User: The target is thioredoxin from Bacillaceae: MIDLSKEDIARFISTEKTGLIYFYTPICGTCQMASKMLEVVAQLTPTIKIGKADLNYMPELAKQFEVISVPCLLIIKDGVIVEKVFAFHSVLFLQDKVNQHLL

My starting antibody Fv, numbered sequentially along each chain (H: heavy, L: light, target residues unprefixed), is: VH: QVQLQESGPGLVKPSETLSLTCTVSGGSVSSSSFYWGWIRQPPGKGLEWIGSINSGGSADYNPSLKSRVTISVDTSKNQFSLKMNSMTAADTAVYYCARLRQIIRLLSSGPPAGLFDYWGQGTLVTVSS VL: QSALTQPPSVSGAPGQRVAISCTGSSADTEGLDDVHWYQQLPRTAPKLLIYGGSNRASGVPDRFSGSQSGTSASLVITGLQPEDEADYFCQSVDLRLNAQVFGTGTKVTVL

Co-folded model of the target and the binder:
């Protein structure tokens, strides 16, 4: 997974428009497991862009995209937020979401 | 498959309050992935956005209507509602409920940028004495 | 209030190309946010046709295309067919009006 600054997210919006954005904070206890699951998804779906963003550096995006808790995964296709996921459950669950929306 | 269905009176007297409800099936108004909107269309005319609401009850309104409109969500019934005060003949229109999907954009303020992917069939509301 | 202007009508024979413009009605220099297009058949609800300026919604034939540049967006129908006779609306968010805004609407007539 690639670390995203706010500027990197702006570039994604203007260029890629399809992929996954994972929001976390360093003090989030469940985010360590969520990050590990997403690293596996990234290896299983190398054609899908997956980035991670620390909300401490971009708190205004929590309001704008209604990131009500972390971990939070935005699934984006053609610029549309097609789903927000807060409960990751398993690698299989996340893979099914990627297949449903992006593959 | 998400479906939206408007319900409410088809006739409202001048100066009275319109109350409409949209029932959602095949999906949930509690989902943080969507906004829920009301749009109207006077007969033979164009579409006008009235407002939209998120699952947490935060609403955005068309500023030209804001003083007399309230949108609310009832998660227990899987519904969202429109209340519009002080109806006049100019408010005669087909009223639609619709689901808004947000676009990933960096906006400084204002309602969420988005598109309406599912619409109800619409209900005609006539304001007449 | 609408900040998006469309021609009231356009027409074409079957097989021809028609184009519908959608432009900001104010002296706003910020340009348009992403524009979406809806088809409204007689006595039906609008249906999403194009989103994000150029992306077709599921099930929409590829004879429908959209483009957007600056303060203007365009919907193009090539190979016009009788079932394309409908009203077409653009829609965007307008930050100055703090509103979702729809275009004034265009009736497409198939001759």

Advisor: All structures and binding outcomes here are computed predictions, not laboratory measurements.

User: With H:L106→W and L:Y51→K, would the binder hold the target more firmly?

Advisor: No, far less firmly, the prediction says. In the parent sequence, H:L106 in CDR-H3 rests against helix residues A10, I13, L61 and F65, while framework residue L:Y51 hydrogen-bonds to D78 and touches V80. The mutant cannot be placed reliably. Tryptophan may crowd the helices, or lysine may replace the ring poorly.

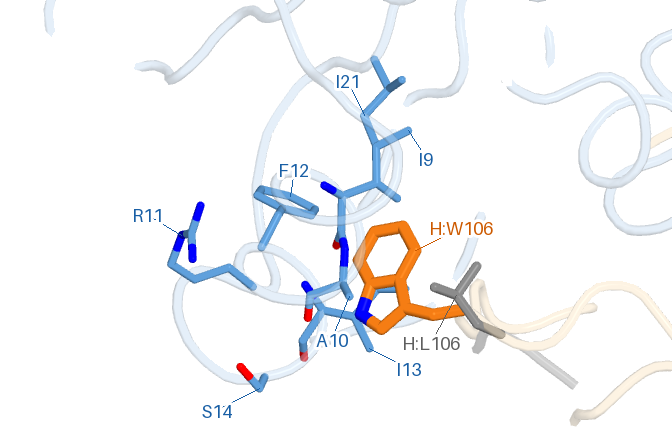
H:L106→W overlaid on the parent pose near A10 and I13, with the old side chain gray, the new one orange and target residues blue. These views use one predicted model apiece and draw its polar contacts as dashes; the text counts only contacts that most of the models share.

User: Do H:Q102→D and H:I104→L make a weaker binder?

Advisor: Yes, a much weaker one is predicted, with no dependable pose. Both lie in CDR-H3. H:Q102 hydrogen-bonds to the backbones of Q64 and I81, and H:I104 nestles among I13, F65, I76, G79 and I81. Leucine stays hydrophobic, so the shorter, charged aspartate is the likelier problem, though neither is tested alone.

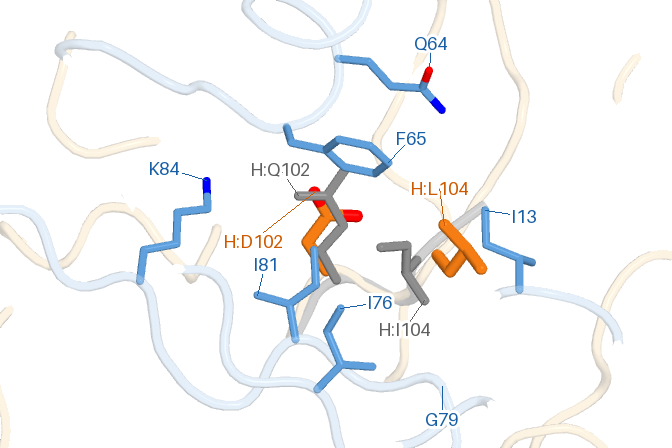
H:Q102→D and H:I104→L overlaid on the parent pose near Q64, F65 and I81.

User: Is the H:L107→F mutant a poorer binder than the parent sequence?

Advisor: Yes, far poorer in the prediction. This CDR-H3 leucine only grazes Q64, yet with phenylalanine no convincing complex forms. The contacts do not explain so large a loss.

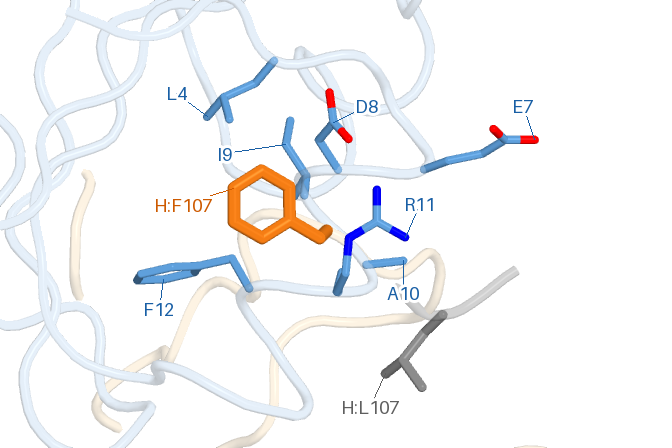
H:L107→F overlaid on the parent pose near E7, A10 and R11.

User: Would H:Q102→D with H:L107→P give a firmer hold?

Advisor: No, the modelled hold is far looser, and the pose is uncertain. Aspartate lacks the side-chain amide with which glutamine can donate a hydrogen bond to the Q64 backbone. Proline could also distort CDR-H3, so either substitution might be responsible.

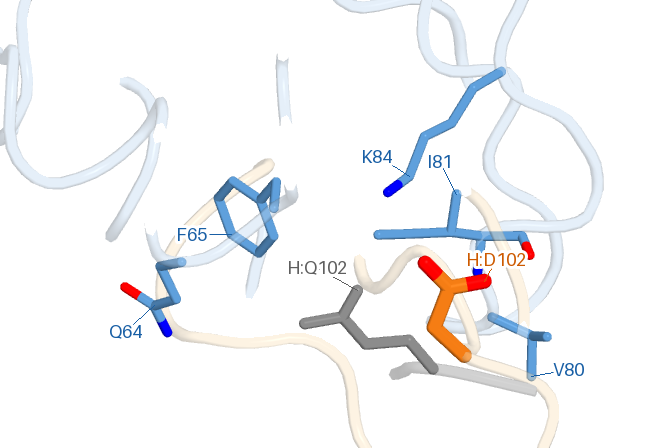
H:Q102→D overlaid on the parent pose near Q64 and I81.

User: Can you tell me whether H:S32→E with L:N55→A weakens binding?

Advisor: It does, greatly, according to the model. H:S32 in CDR-H1 hydrogen-bonds to K84 through its backbone, and L:N55 in CDR-L2 leans on D78. The mutant finds no trustworthy pose. Alanine may give up the D78 contact, and glutamate may suit its surroundings poorly, but their effects cannot be separated.

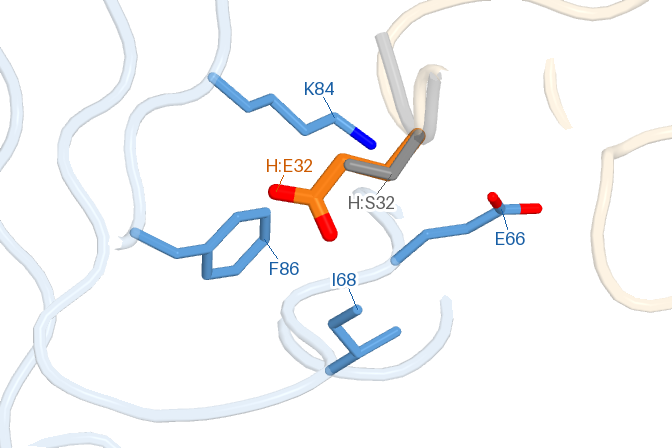
H:S32→E overlaid on the parent pose near K84 and F86.

User: Is the mutant with H:R101→N and H:Q102→V a poorer binder?

Advisor: Yes, it is predicted to be much poorer, and its placement is unresolved. H:R101 lies against V80 and hydrogen-bonds to the V82 backbone, so together with H:Q102 it ties CDR-H3 to a target strand. Asparagine may fall short of V82, and valine's side chain cannot hydrogen-bond.

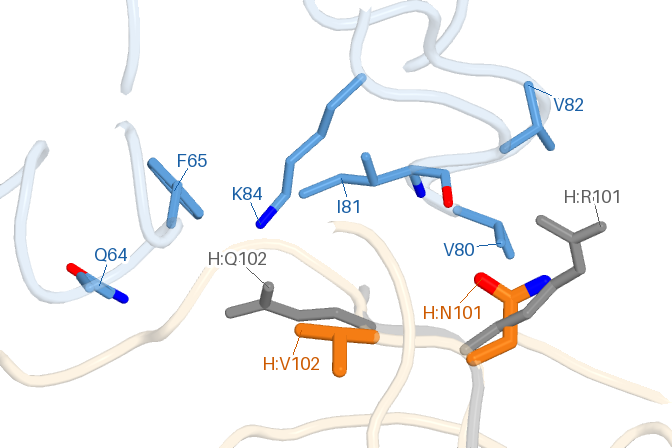
H:R101→N and H:Q102→V overlaid on the parent pose near Q64, V80 and V82.

User: Would H:N54→H make the binder grip more firmly?

Advisor: No, the expected grip is far weaker. H:N54 in CDR-H2 sits against E66, a target loop residue, and hydrogen-bonds to it. Histidine can donate hydrogen bonds too, but the model settles on no pose, which suggests the ring is too bulky here.

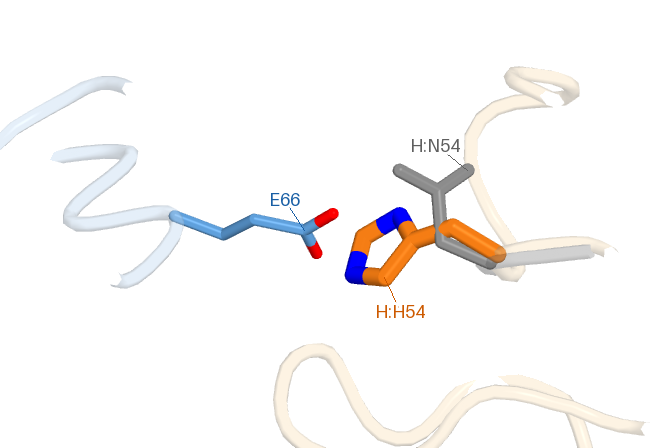
H:N54→H overlaid on the parent pose beside E66.

User: Does H:G56→Y make it a weaker binder?

Advisor: Not weaker; the prediction is stronger, in fact. This CDR-H2 glycine has no lasting contact with the target, whereas tyrosine reaches I68, probably covering exposed hydrophobic surface on that loop. The mutant becomes the parent sequence.

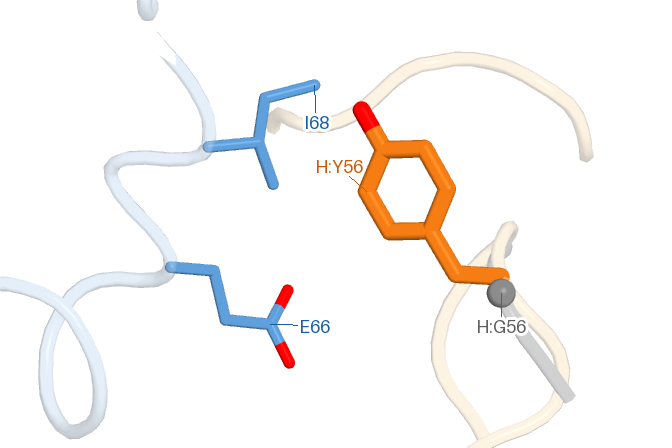
H:G56→Y with target residues E66 and I68.

User: Is H:Y35→S with H:L106→E poorer than this parent sequence?

Advisor: Yes, computed binding is far poorer, without a credible pose. H:Y35 in CDR-H1 both touches and hydrogen-bonds to E66, which serine is probably too short to do. Glutamate at H:106 would meanwhile press a charge against the hydrophobic A10, I13, L61 and F65. Either could be costly.

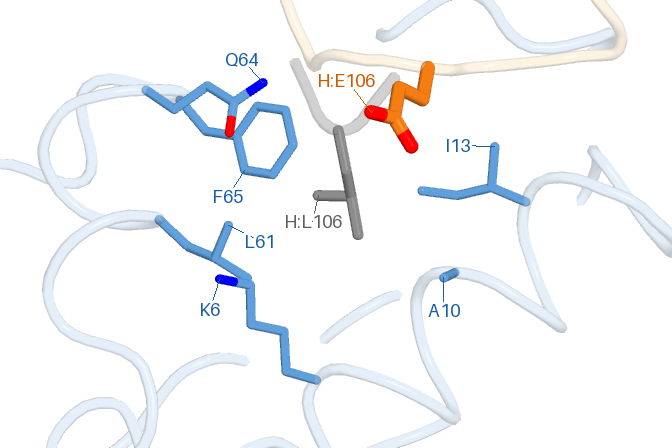
H:L106→E overlaid on the parent pose near A10, I13, L61 and F65.

User: With H:Y56→P and H:I104→E, would it hold more firmly?

Advisor: No, much less firmly in the model, which cannot position it with confidence. Proline removes the ring that meets I68, and glutamate puts a charge where isoleucine fits among I13, F65, I76 and I81. Both plausibly cost hydrophobic contact.

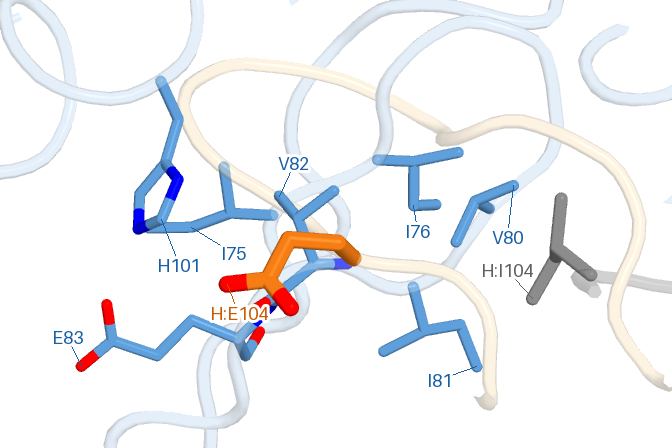
H:Y56→P is not drawn in this overlay of H:I104→E on the parent pose near I76 and I81.

User: I wonder whether H:S32→P with H:I104→L weakens binding.

Advisor: No, predicted binding strengthens. Serine offers a backbone hydrogen bond to K84, while proline brings a nonpolar ring against F86. H:L104 keeps isoleucine's backbone hydrogen bond to G79 and its contacts with I13, F65, I76 and I81, and also reaches F12. Either may supply the gain, and both enter the parent sequence. That leucine fits here casts further suspicion on H:Q102→D in their earlier pairing.

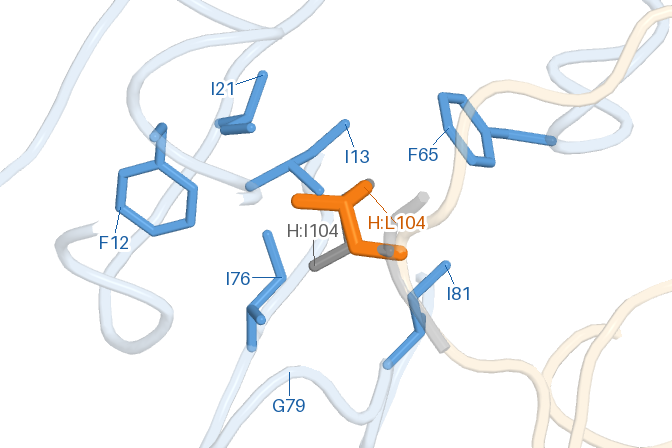
H:I104→L among F12, I13, F65, I76 and I81.

User: Is the H:I103→M mutant a poorer binder?

Advisor: No, it is a better one by prediction. Isoleucine at this CDR-H3 position touches V80, and methionine touches both V80 and G79. Its longer, flexible side chain may follow the surface more closely. It joins the parent sequence.

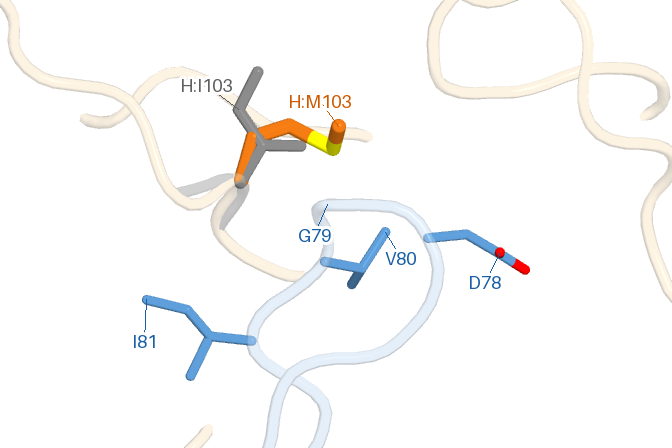
H:I103→M with G79 and V80.

User: Would H:N54→S and H:L115→F tighten the hold?

Advisor: Yes, the modelled hold is firmer. Serine keeps the hydrogen bond to E66 without asparagine's close packing, and phenylalanine at H:115 in CDR-H3 meets V80 as leucine does. Elsewhere, H:Y35 loses its hydrogen bond to E66, and L:Y51 lets go of D78. The contacts therefore do not readily explain the gain, and neither substitution can be credited alone. Both are carried forward.

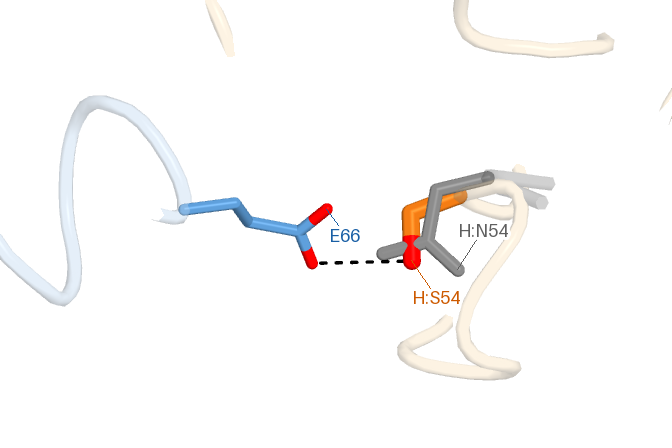
H:N54→S beside E66.

User: Does H:M103→F make a weaker binder?

Advisor: Yes, it is expected to be weaker. Phenylalanine touches the same G79 and V80, so the contacts show no clear cause. Perhaps a rigid ring adapts less well than methionine, which stays in the parent sequence.

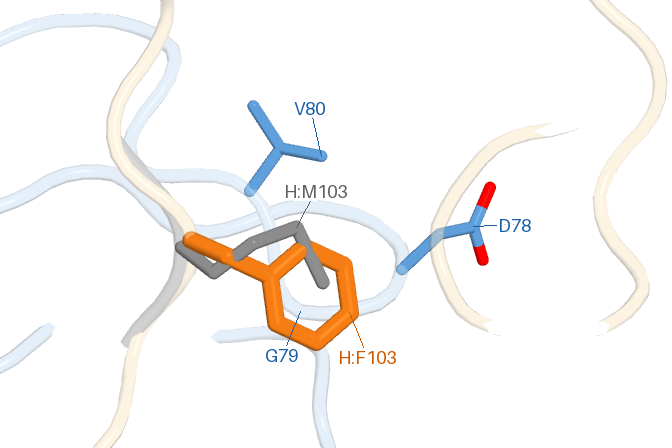
H:M103→F near D78, G79 and V80.

User: Is H:Y56→F with H:S58→Y poorer than the parent sequence?

Advisor: No, predicted binding is about equivalent. H:F56 keeps the I68 contact and adds E66 and F86, while H:58 in CDR-H2 only brushes E66 as either serine or tyrosine. The hydroxyl of H:Y56 seems dispensable, although the two substitutions could offset each other. The parent sequence is unchanged.

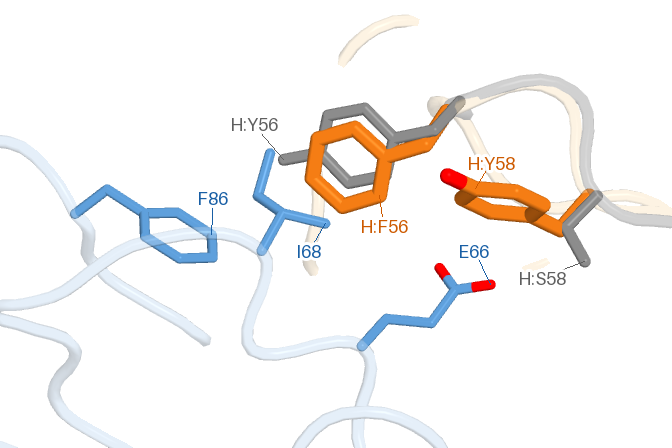
H:Y56→F and H:S58→Y with E66, I68 and F86.

User: Would H:Y56→H with H:R105→F hold the target more firmly?

Advisor: No, less firmly, as computed. Histidine still meets I68, but with a smaller, more polar ring. H:R105 in CDR-H3 hydrogen-bonds to Q64 through its backbone, whereas phenylalanine loses that bond and only skims I13, Q64 and F65. Either change could account for the drop, and neither is kept.

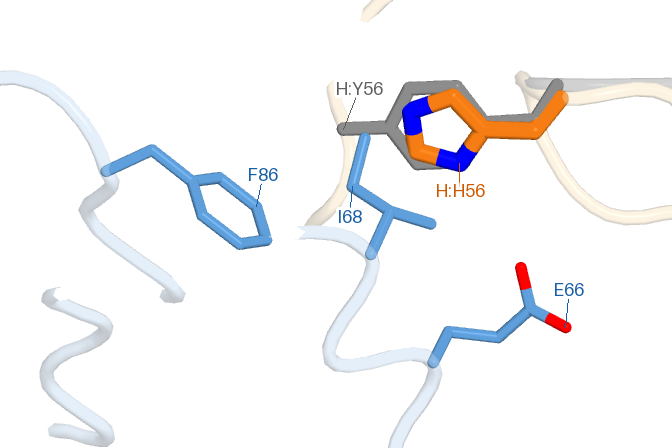
H:Y56→H with E66, I68 and F86.

User: Which design is best overall, and what does this target want?

Advisor: The best carries H:S32→P, H:N54→S, H:G56→Y, H:I103→M, H:I104→L and H:L115→F. It is predicted to bind far better than the start, with a confidently modelled interface. Its sequence is: VH: QVQLQESGPGLVKPSETLSLTCTVSGGSVSSPSFYWGWIRQPPGKGLEWIGSISSYGSADYNPSLKSRVTISVDTSKNQFSLKMNSMTAADTAVYYCARLRQMLRLLSSGPPAGFFDYWGQGTLVTVSS VL: QSALTQPPSVSGAPGQRVAISCTGSSADTEGLDDVHWYQQLPRTAPKLLIYGGSNRASGVPDRFSGSQSGTSASLVITGLQPEDEADYFCQSVDLRLNAQVFGTGTKVTVL

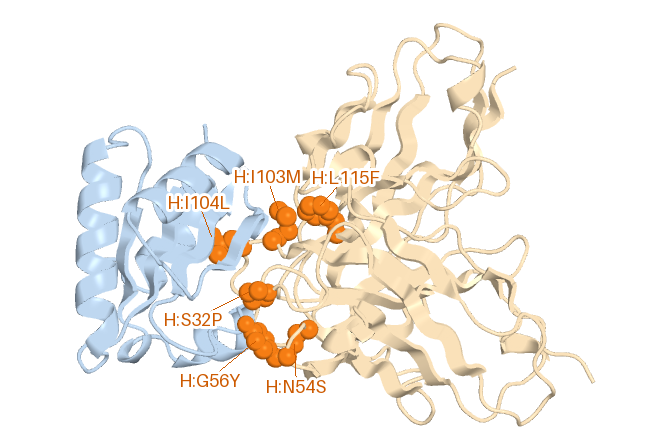
The final complex, with the target pale blue, the binder pale orange and side chains that differ from the start as orange spheres.

The predictions favor an interface built around CDR-H3. Aliphatic side chains at H:104 and H:106 cover the hydrophobic patch around I13 and F65. H:R101, H:Q102 and the backbones of H:104 and H:105 hydrogen-bond to V82, I81, G79 and Q64. Flexible methionine at H:103 lies over G79 and V80, with H:F115 and L:Y51 also meeting V80.

Around that core, they favor a small hydrogen-bond donor at H:54 for E66, with H:Y35 alongside, and tyrosine or perhaps phenylalanine at H:56 for I68. Proline at H:32 meets F86, and in the final model both it and H:S33 hydrogen-bond to K84.

They disfavor aromatic rings at H:54, H:103 and H:107, each tested alone. With less certainty, because these come in pairs, they also argue against acidic residues at H:104 or H:106, tryptophan at H:106, and shortening H:R101 or H:Q102.